A binder for this site on an FMN reductase from Bacteroidota has to deal with a chemically mixed surface. Leucines and a tyrosine offer nonpolar contact, but they lie among lysines, arginines and an aspartate, whose charges need either partners or access to water.

The target sequence: MPTLILHASARSNGNTWQVARRLSKELNADLVDLANYEIGFFRYDQSYPDTDDFIDFIEAKLLNYDEIVFASPVYWYTMSAQMKVFLDRISDLLKSHKDLGRRLRGKQMSVLSCANDAGSYEIFFLPFRLSADYLGMNYGQEWHGWVDDKEVKLIRL

The starting design, an 83-residue minibinder: GIKSLEDIKAEEDLRKVLRKVADKNDIAAWEIMDPENDDLTLEDIEKLEKEAVEYARKNGYSEKVVEKARELFGKKRERKLAQ

Here is the predicted structure of the unmutated complex.
């Protein structure tokens, strides 16, 4: 089953990236940093600049995978703003690009949280669980990672 | 307007009912719950409404939940007939 890990953090080379790289090796998954794509805030009128990458990324990259892992640090008990922007843009797949939105059905959504220690937060995962259900995706694995004295830690919850 | 606590609870419960109905029919919840999605056929709308009402009653949900289900599917039917 081909797996894609989506990394969305305030830093491209921080602890969340290190944990995501570790998970990428464990799952033999592809890893993408969303910071390398131009994805703007959701707009009701879809007035995105031609340089916006969201739809092309979904169609040419994300939809080729059977499992999508959403990897985010815990910022204020929930996902990063960068990940939230990505999730908000999924609204376009339910409005102007419904053919792409329907192609999410049956795919697996898994989630990786990254914090300063082993303590994970149920509230961090709830938006993903509800989103997967709404999108017709199968909710999969929940992972939690942290870095302790330069050692990457990773657990399956 | 301002919603009552009873209306809020009924809306939450309707979402639970519709998710179960969507799962049973191998479609995504957004295909039912998004008020702007009009891709369902009249046959689909009739079938899904019946299943939602039956599920809600069998599982002890209030008649307010049934009323809200009929309103949702009624609006979908109206949009479809206006096409």
């Amino acid at each position: 089953m081909p797996t894609l890990i989506l990394h969305a953090s305030a830093r491209s080379n921080g602890n969340t990236w290190q944990v995501a790289r570790r998970l990428s090796k464990e799952l033999n998954a592809d890893l993408v940093d969303l910071a390398n794509y131009e994805i703007g805030f959701f707009r009701y009128d879809q007035s995105y600049p031609d340089t916006d990458d969201f739809i092309d990324f979904i169609e040419a990259k994300l939809l080729n995978y059977d499992e999508i892992v959403f990897a985010s640090p815990v910022y204020w008990y929930t996902m990063s703003a960068q990940m939230k922007v990505f999730l908000d843009r999924i609204s376009d797949l339910l409005k102007s690009h419904k053919d792409l939105g329907r192609r999410l059905r049956g795919k697996q959504m898994s989630v990786l949280s990254c914090a300063n220690d082993a303590g994970s937060y149920e509230i961090f995962f709830l938006p993903f669980r509800l989103s997967a259900d709404y999108l017709g995706m199968n909710y999969g694995q929940e992972w939690h990672g942290w870095v302790d004295d330069k050692e990457v830690k990773l657990i399956r919850l | 307007g301002i919603k009552s606590l009873e209306d809020i609870k009924a809306e939450e419960d309707l979402r639970k009912v519709l998710r179960k109905v969507a799962d049973k029919n191998d479609i995504a919840a957004w295909e039912i719950m998004d008020p702007e999605n009009d891709d369902l056929t009249l046959e689909d709308i009739e079938k899904l409404e019946k299943e939602a009402v039956e599920y809600a009653r069998k599982n002890g949900y209030s008649e307010k939940v049934v009323e809200k289900a009929r309103e949702l599917f009624g609006k979908k039917r109206e949009r479809k007939l206006a096409q």

All structures and outcomes here were computed, and none was tested by experiment. Residues numbered above 90 belong to the target, and the rest to the binder.

The starting design met the target mainly through its second helix and the flanking loops. Binder W30 lay among target L94, K98, R102, Y134 and L135, acidic binder residues paired with target K95, K98, R102 and R105, and R19 reached from the first helix to target D133. Each mutant was made from the running best, initially this design, and compared with it.

The first mutant was A28→V/E31→P/E36→M. Binder A28, in the loop before the second helix, had rested against target R105 and L135, while E31 in the helix and E36 in the following loop had formed salt bridges with R105 and K95. The result was a large predicted loss, and no reliable binding mode emerged. Added bulk, the removal of acidic groups and a proline in the helix could each have contributed.

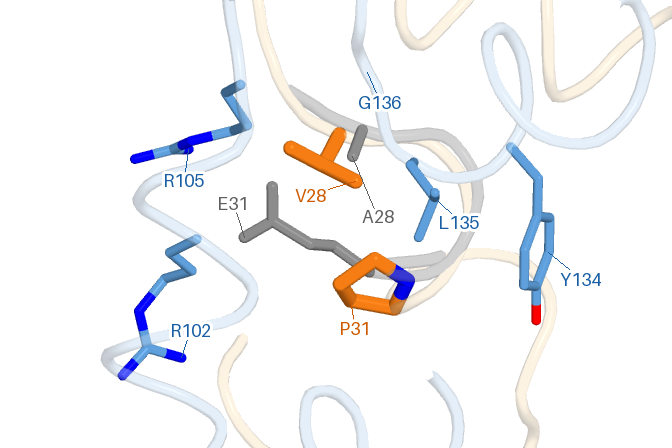
A28→V/E31→P laid onto the earlier design's pose near target R102, R105 and L135, with old side chains in gray, new ones in orange and target residues in blue. Each close-up shows one of several predicted models, with close polar atoms joined by dashes; some don't hold up in repeat predictions, and the text doesn't count them.

A28→Y changed only the alanine beside target R105 and L135. It ranked far worse, and the binder could not be placed with confidence. An aromatic ring probably needed more room than this loop position offered.

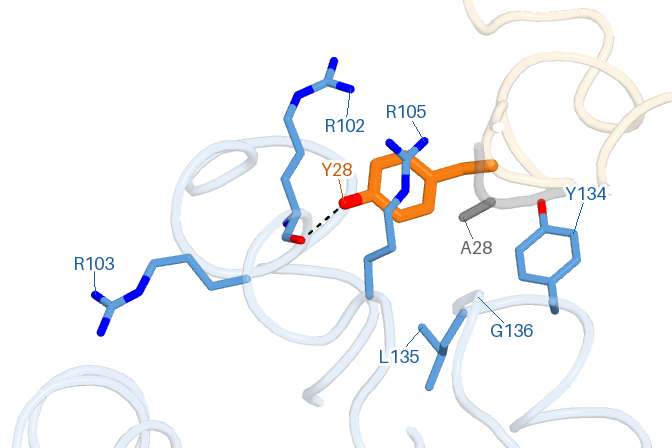
A28→Y with target R102, R105, Y134 and L135.

W30→R replaced the tryptophan that lay among target L94, K98, R102, Y134 and L135 and shared a backbone hydrogen bond with Y134. This was predicted to be strongly deleterious, leaving no dependable pose. Arginine lacks the broad indole surface that suits leucines and the aliphatic stems of basic side chains, and it would also bring positive charge close to K98 and R102.

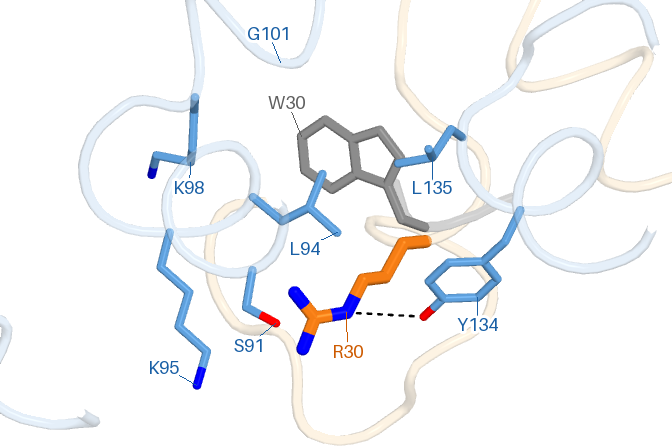
W30→R with target L94, K98, Y134 and L135.

In A29→G/M33→E/E36→H, two of the old residues belonged to the second helix and touched target Y134, A29 also through a backbone hydrogen bond. E36 had paired with target K95. The mutant ranked about level with the running best and was not kept. G29 retained the hydrogen bond, E33 still lay against Y134, and binder R19 gained contact with that tyrosine, while H36 found no lasting partner. The E36 salt bridge thus appeared dispensable, at least in this combination.

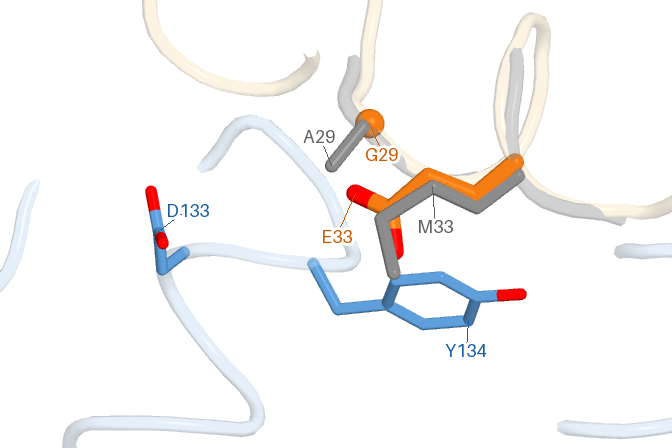
A29→G/M33→E with target D133 and Y134.

D34→W altered the loop aspartate that formed another salt bridge with target K95. It ranked worse, and its placement became uncertain. A small carboxylate probably suited the neighboring lysine better than a large, uncharged ring.

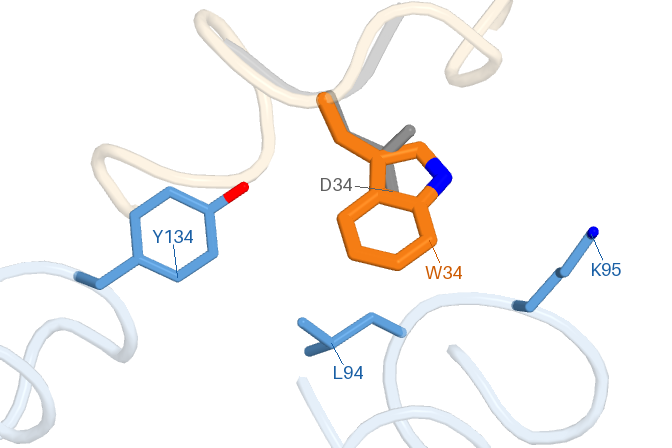
D34→W with target L94, K95 and Y134.

A28→R put a long, basic side chain where alanine had met target R105 and L135. A large predicted loss followed, without a trustworthy pose. Repulsion from R105 was possible, but the similar result with uncharged tyrosine suggested size as the shared problem.

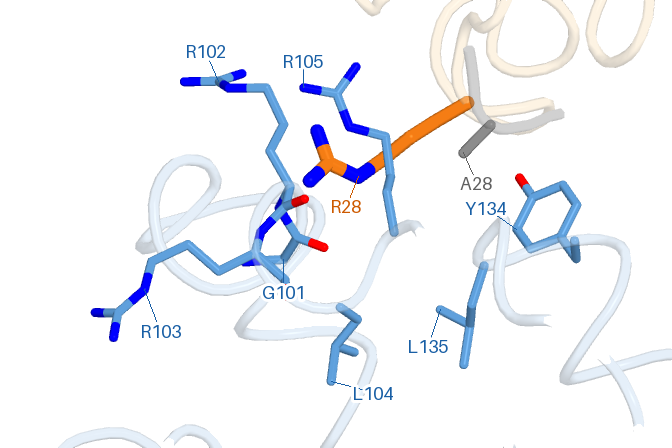
A28→R laid onto the earlier design's pose, with target R102, R105 and L135.

A29→W enlarged the helix residue that touched target Y134 and hydrogen-bonded to its backbone. The mutant ranked far worse and yielded no convincing complex. The rigid indole may have been too large to fit beside Y134 with the helix in place.

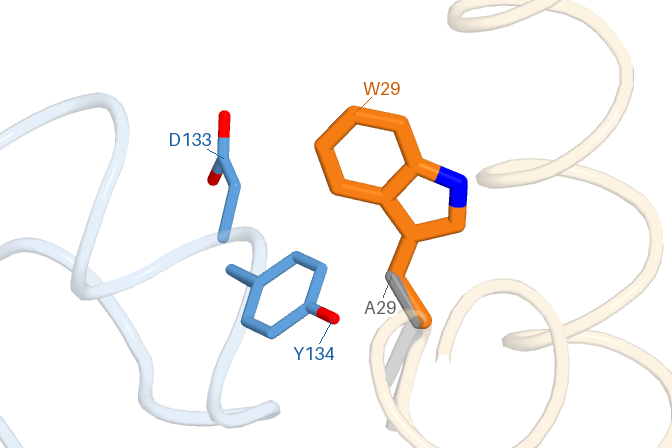
A29→W with target D133 and Y134.

A28→D introduced an acid at the alanine next to target R105 and L135. It was predicted to be highly deleterious, and the pose was again unresolved. Although aspartate could in principle pair with R105, aromatic, basic and acidic replacements had now fared alike, pointing to a shortage of space or a loop geometry that favored alanine.

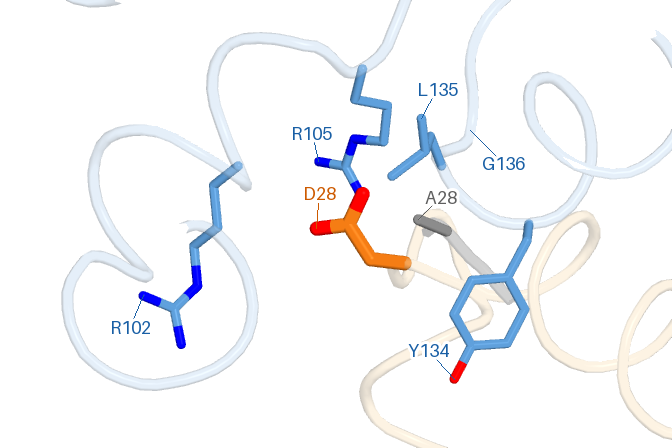
A28→D with target R102, R105 and L135.

I27→W/W30→V/M33→I changed a loop isoleucine that grazed target R105, the tryptophan spanning the patch from L94 to L135, and the methionine against Y134. The predicted loss was large, with no secure placement of the binder. Valine could hardly cover the surface that tryptophan had, though the other mutations may have shared the blame.

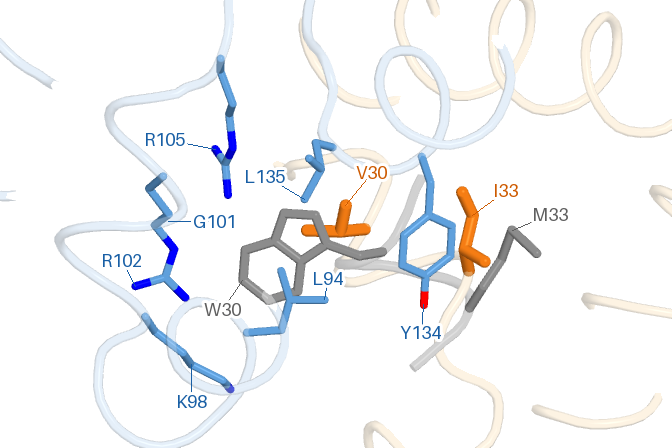
W30→V/M33→I with target L94, K98, R102, Y134 and L135.

N37→V removed a loop amide that hydrogen-bonded to target K98. This mutant ranked worse. Valine made only glancing contact with target L94, which apparently did not make up for the lost polar interaction.

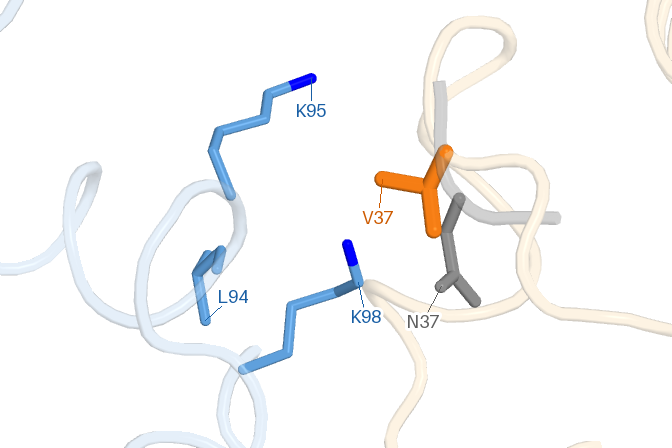
N37→V with target L94, K95 and K98.

K20→E/P35→E/N37→S combined the same K98 partner with two residues that had no persistent target contact, K20 in the first helix and P35 in the loop. It too was a predicted loss, and no pose could be trusted. Serine may have been too short to reach K98, or removing proline may have loosened the loop; the combination did not separate these possibilities.

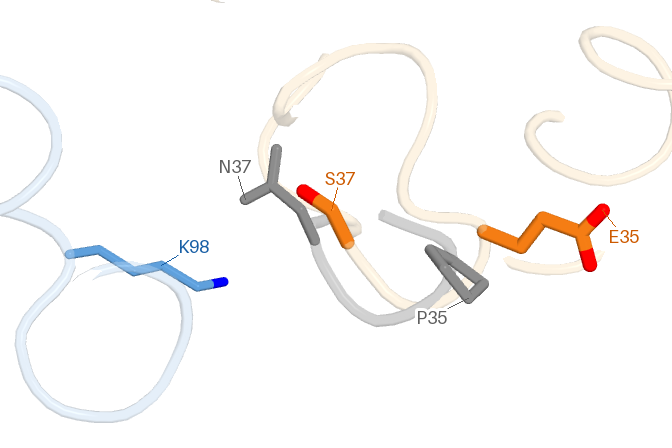
N37→S/P35→E with target K98.

R19→Y/E36→D/D39→N involved three salt-bridging residues: R19 had paired with target D133, E36 with K95, and loop residue D39 with K98 and R102. The mutant ranked worse and lacked a well-defined binding mode. Neutralizing positions 19 and 39 plausibly weakened charge pairing on both sides of the site, but neither change was tested alone.

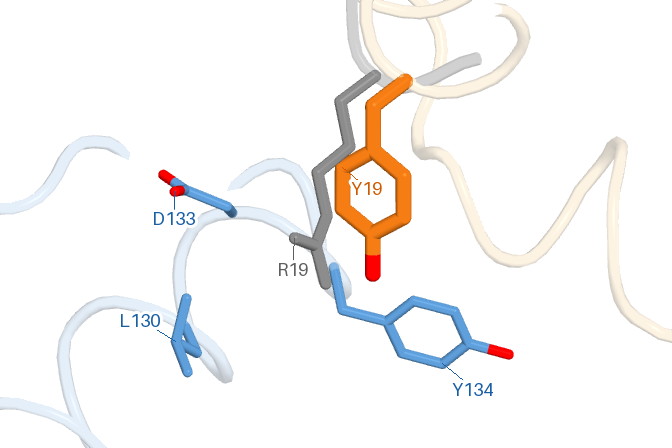
R19→Y with target L130, D133 and Y134.

A29→L placed an aliphatic side chain where alanine had touched target Y134 and bonded to its backbone. This gave a large predicted gain and became the running best. L29 lay against both D133 and Y134, although the backbone hydrogen bond at this position was no longer seen. Binder R15 gained a salt bridge with D133 and a hydrogen bond to the backbone of target L130. Leucine probably filled space that alanine had left open, without the bulk of tryptophan.

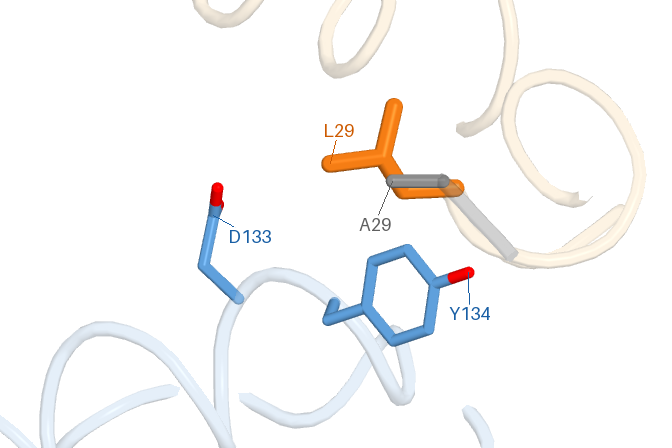
A29→L with target D133 and Y134.

With L29 carried forward, W30→F reduced the ring that sat among target L94, K98, R102, Y134 and L135. It ranked far worse, with no credible pose. Aromatic character alone was evidently insufficient, and the full size and shape of the indole seemed to matter.

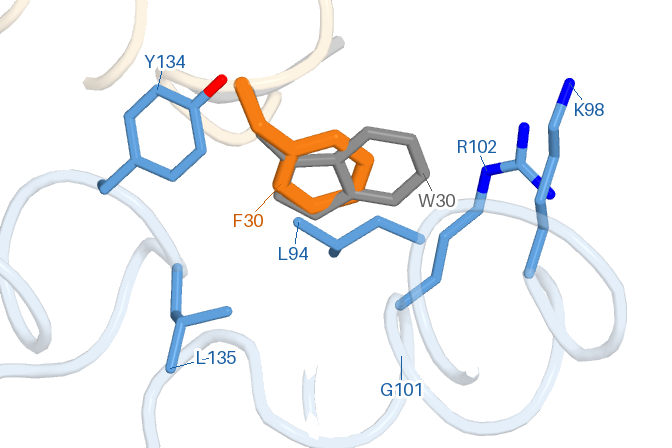
W30→F with target L94, K98, R102, Y134 and L135.

The next mutant was R19→K/I27→H/E36→Y. In the running best, R19 paired with target D133, touched G136, and hydrogen-bonded to N138 and the backbone of M137. I27 brushed R105, and E36 paired with K95. The combination was predicted to be deleterious. K19 kept only a packing contact with D133, H27 still brushed R105, and Y36 had no stable partner. Binder E31 moved from R102 to a salt bridge with R105, while the R15–D133 and N37–K98 interactions disappeared. Lysine probably could not reproduce the spread of hydrogen bonds from a guanidinium group, though its effect was not isolated.

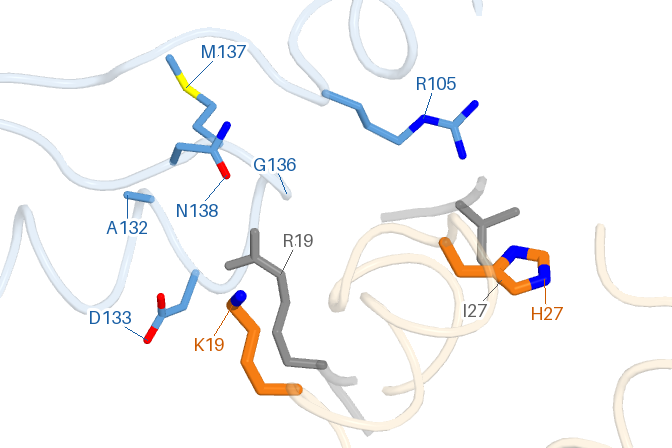
R19→K/I27→H with target R105, D133, G136, M137 and N138.

D26→Q/L29→W/E36→W replaced a loop aspartate whose backbone bonded to target R105, the leucine against D133 and Y134, and the glutamate paired with K95. The outcome was a large predicted loss, with the binder's position left undetermined. Tryptophan at 29 had already fared poorly alone, making crowding there a likely contributor.

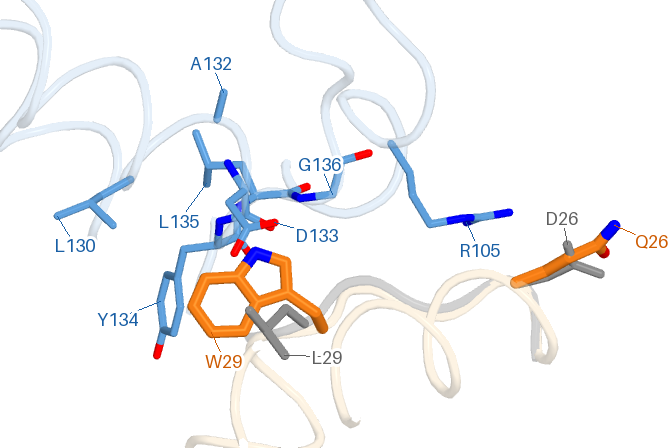
L29→W/D26→Q laid onto the earlier design's pose, with target R105, D133 and Y134.

I2→V/D26→G/L29→P changed an N-terminal residue with no regular target contact, the aspartate bonded through its backbone to target R105, and the leucine touching D133 and Y134. It ranked better, and all three mutations entered the running best. V2 still made no lasting contact, G26 preserved the backbone bond, and P29 lay against Y134. Binder W30 gained contact with target G101, while R15 lost its bonds to L130 and D133. The contacts did not clearly explain the gain. Proline often suits the start of a helix and glycine can ease a turn, so the backbone may have presented W30 more favorably.

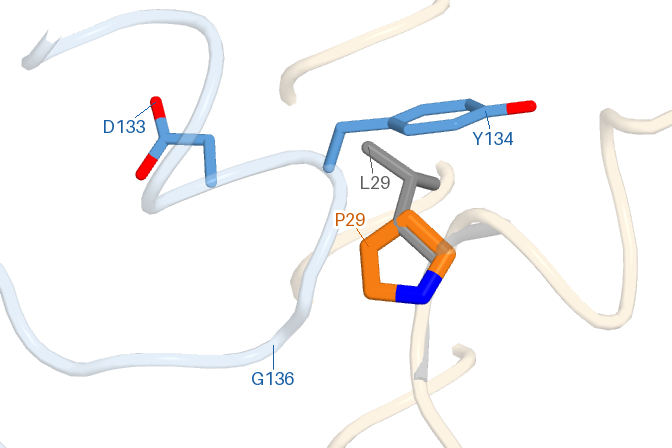
L29→P with target D133, Y134 and G136.

P29→M exchanged the proline against target Y134 for a flexible chain. The mutant ranked worse. M29 touched both D133 and Y134, and binder E31 gained a salt bridge with R105, but the R19–G136 and W30–G101 contacts were lost. This supported a role for proline in seating the helix, and showed that extra contact at position 29 need not improve the prediction.

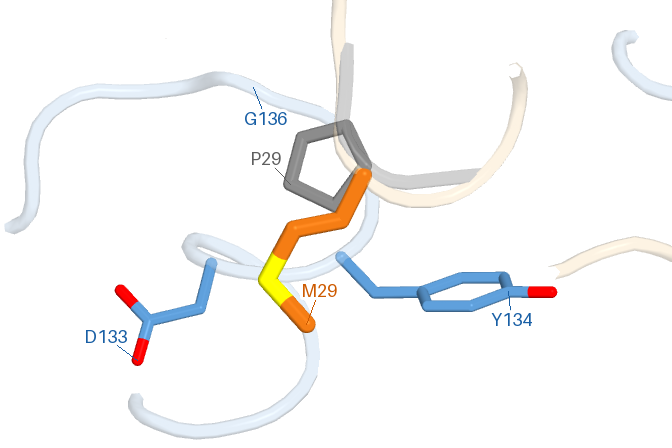
P29→M with target D133, Y134 and G136.

I27→V/A28→L/D34→S altered the isoleucine skimming target R105, the alanine now lightly touching R105, Y134, L135 and G136, and the aspartate paired with K95. It was predicted to be strongly deleterious. V27 still skimmed R105, L28 pressed against R102 and R105, and S34 only grazed Y134. Binder P29 gained contact with G136, and N37 lost its bond to K98. Bulk at 28 may have shifted the binder, consistent with the earlier replacements, though the missing D34 salt bridge could also have mattered.

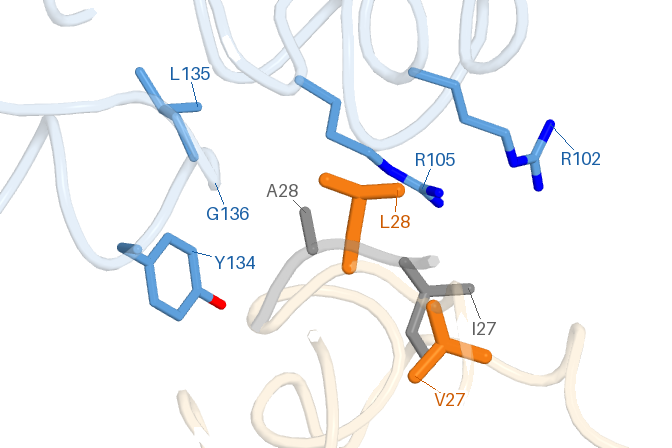
A28→L/I27→V with target R102, R105, Y134 and L135.

The best design overall carried I2→V/D26→G/A29→P relative to the start. It ranked far better than the starting design, and its interface was predicted with confidence.

The final sequence: GVKSLEDIKAEEDLRKVLRKVADKNGIAPWEIMDPENDDLTLEDIEKLEKEAVEYARKNGYSEKVVEKARELFGKKRERKLAQ

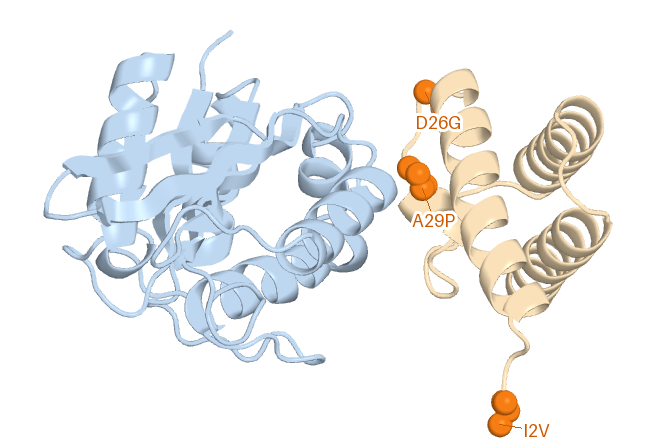
The whole final complex, with the target in pale blue, the binder in pale orange and side chains that differ from the start as orange spheres.

For this target, the predictions favored an interface centered on binder W30, lying among target L94, K98, G101, R102, Y134 and L135 with a backbone hydrogen bond to Y134. Even phenylalanine was a poor substitute. Position 28 was best left as alanine, since every mutant that enlarged it ranked far worse. Position 29, against Y134, favored a moderately sized nonpolar residue: leucine improved greatly on alanine, and proline, accompanied by G26 and V2, ranked higher still.

Around this center, the predictions favored D34 for target K95 and the N37 amide for K98. They also supported keeping R19 for D133, M137 and N138, and D39 for K98 and R102, although these two were changed only in combinations, as was E31, which paired with R102 in the final design. M33 and E36 appeared more tolerant. The changes to avoid were replacing W30, enlarging A28, putting tryptophan at 29, and trading the polar side chains at 34 and 37 for hydrophobic ones.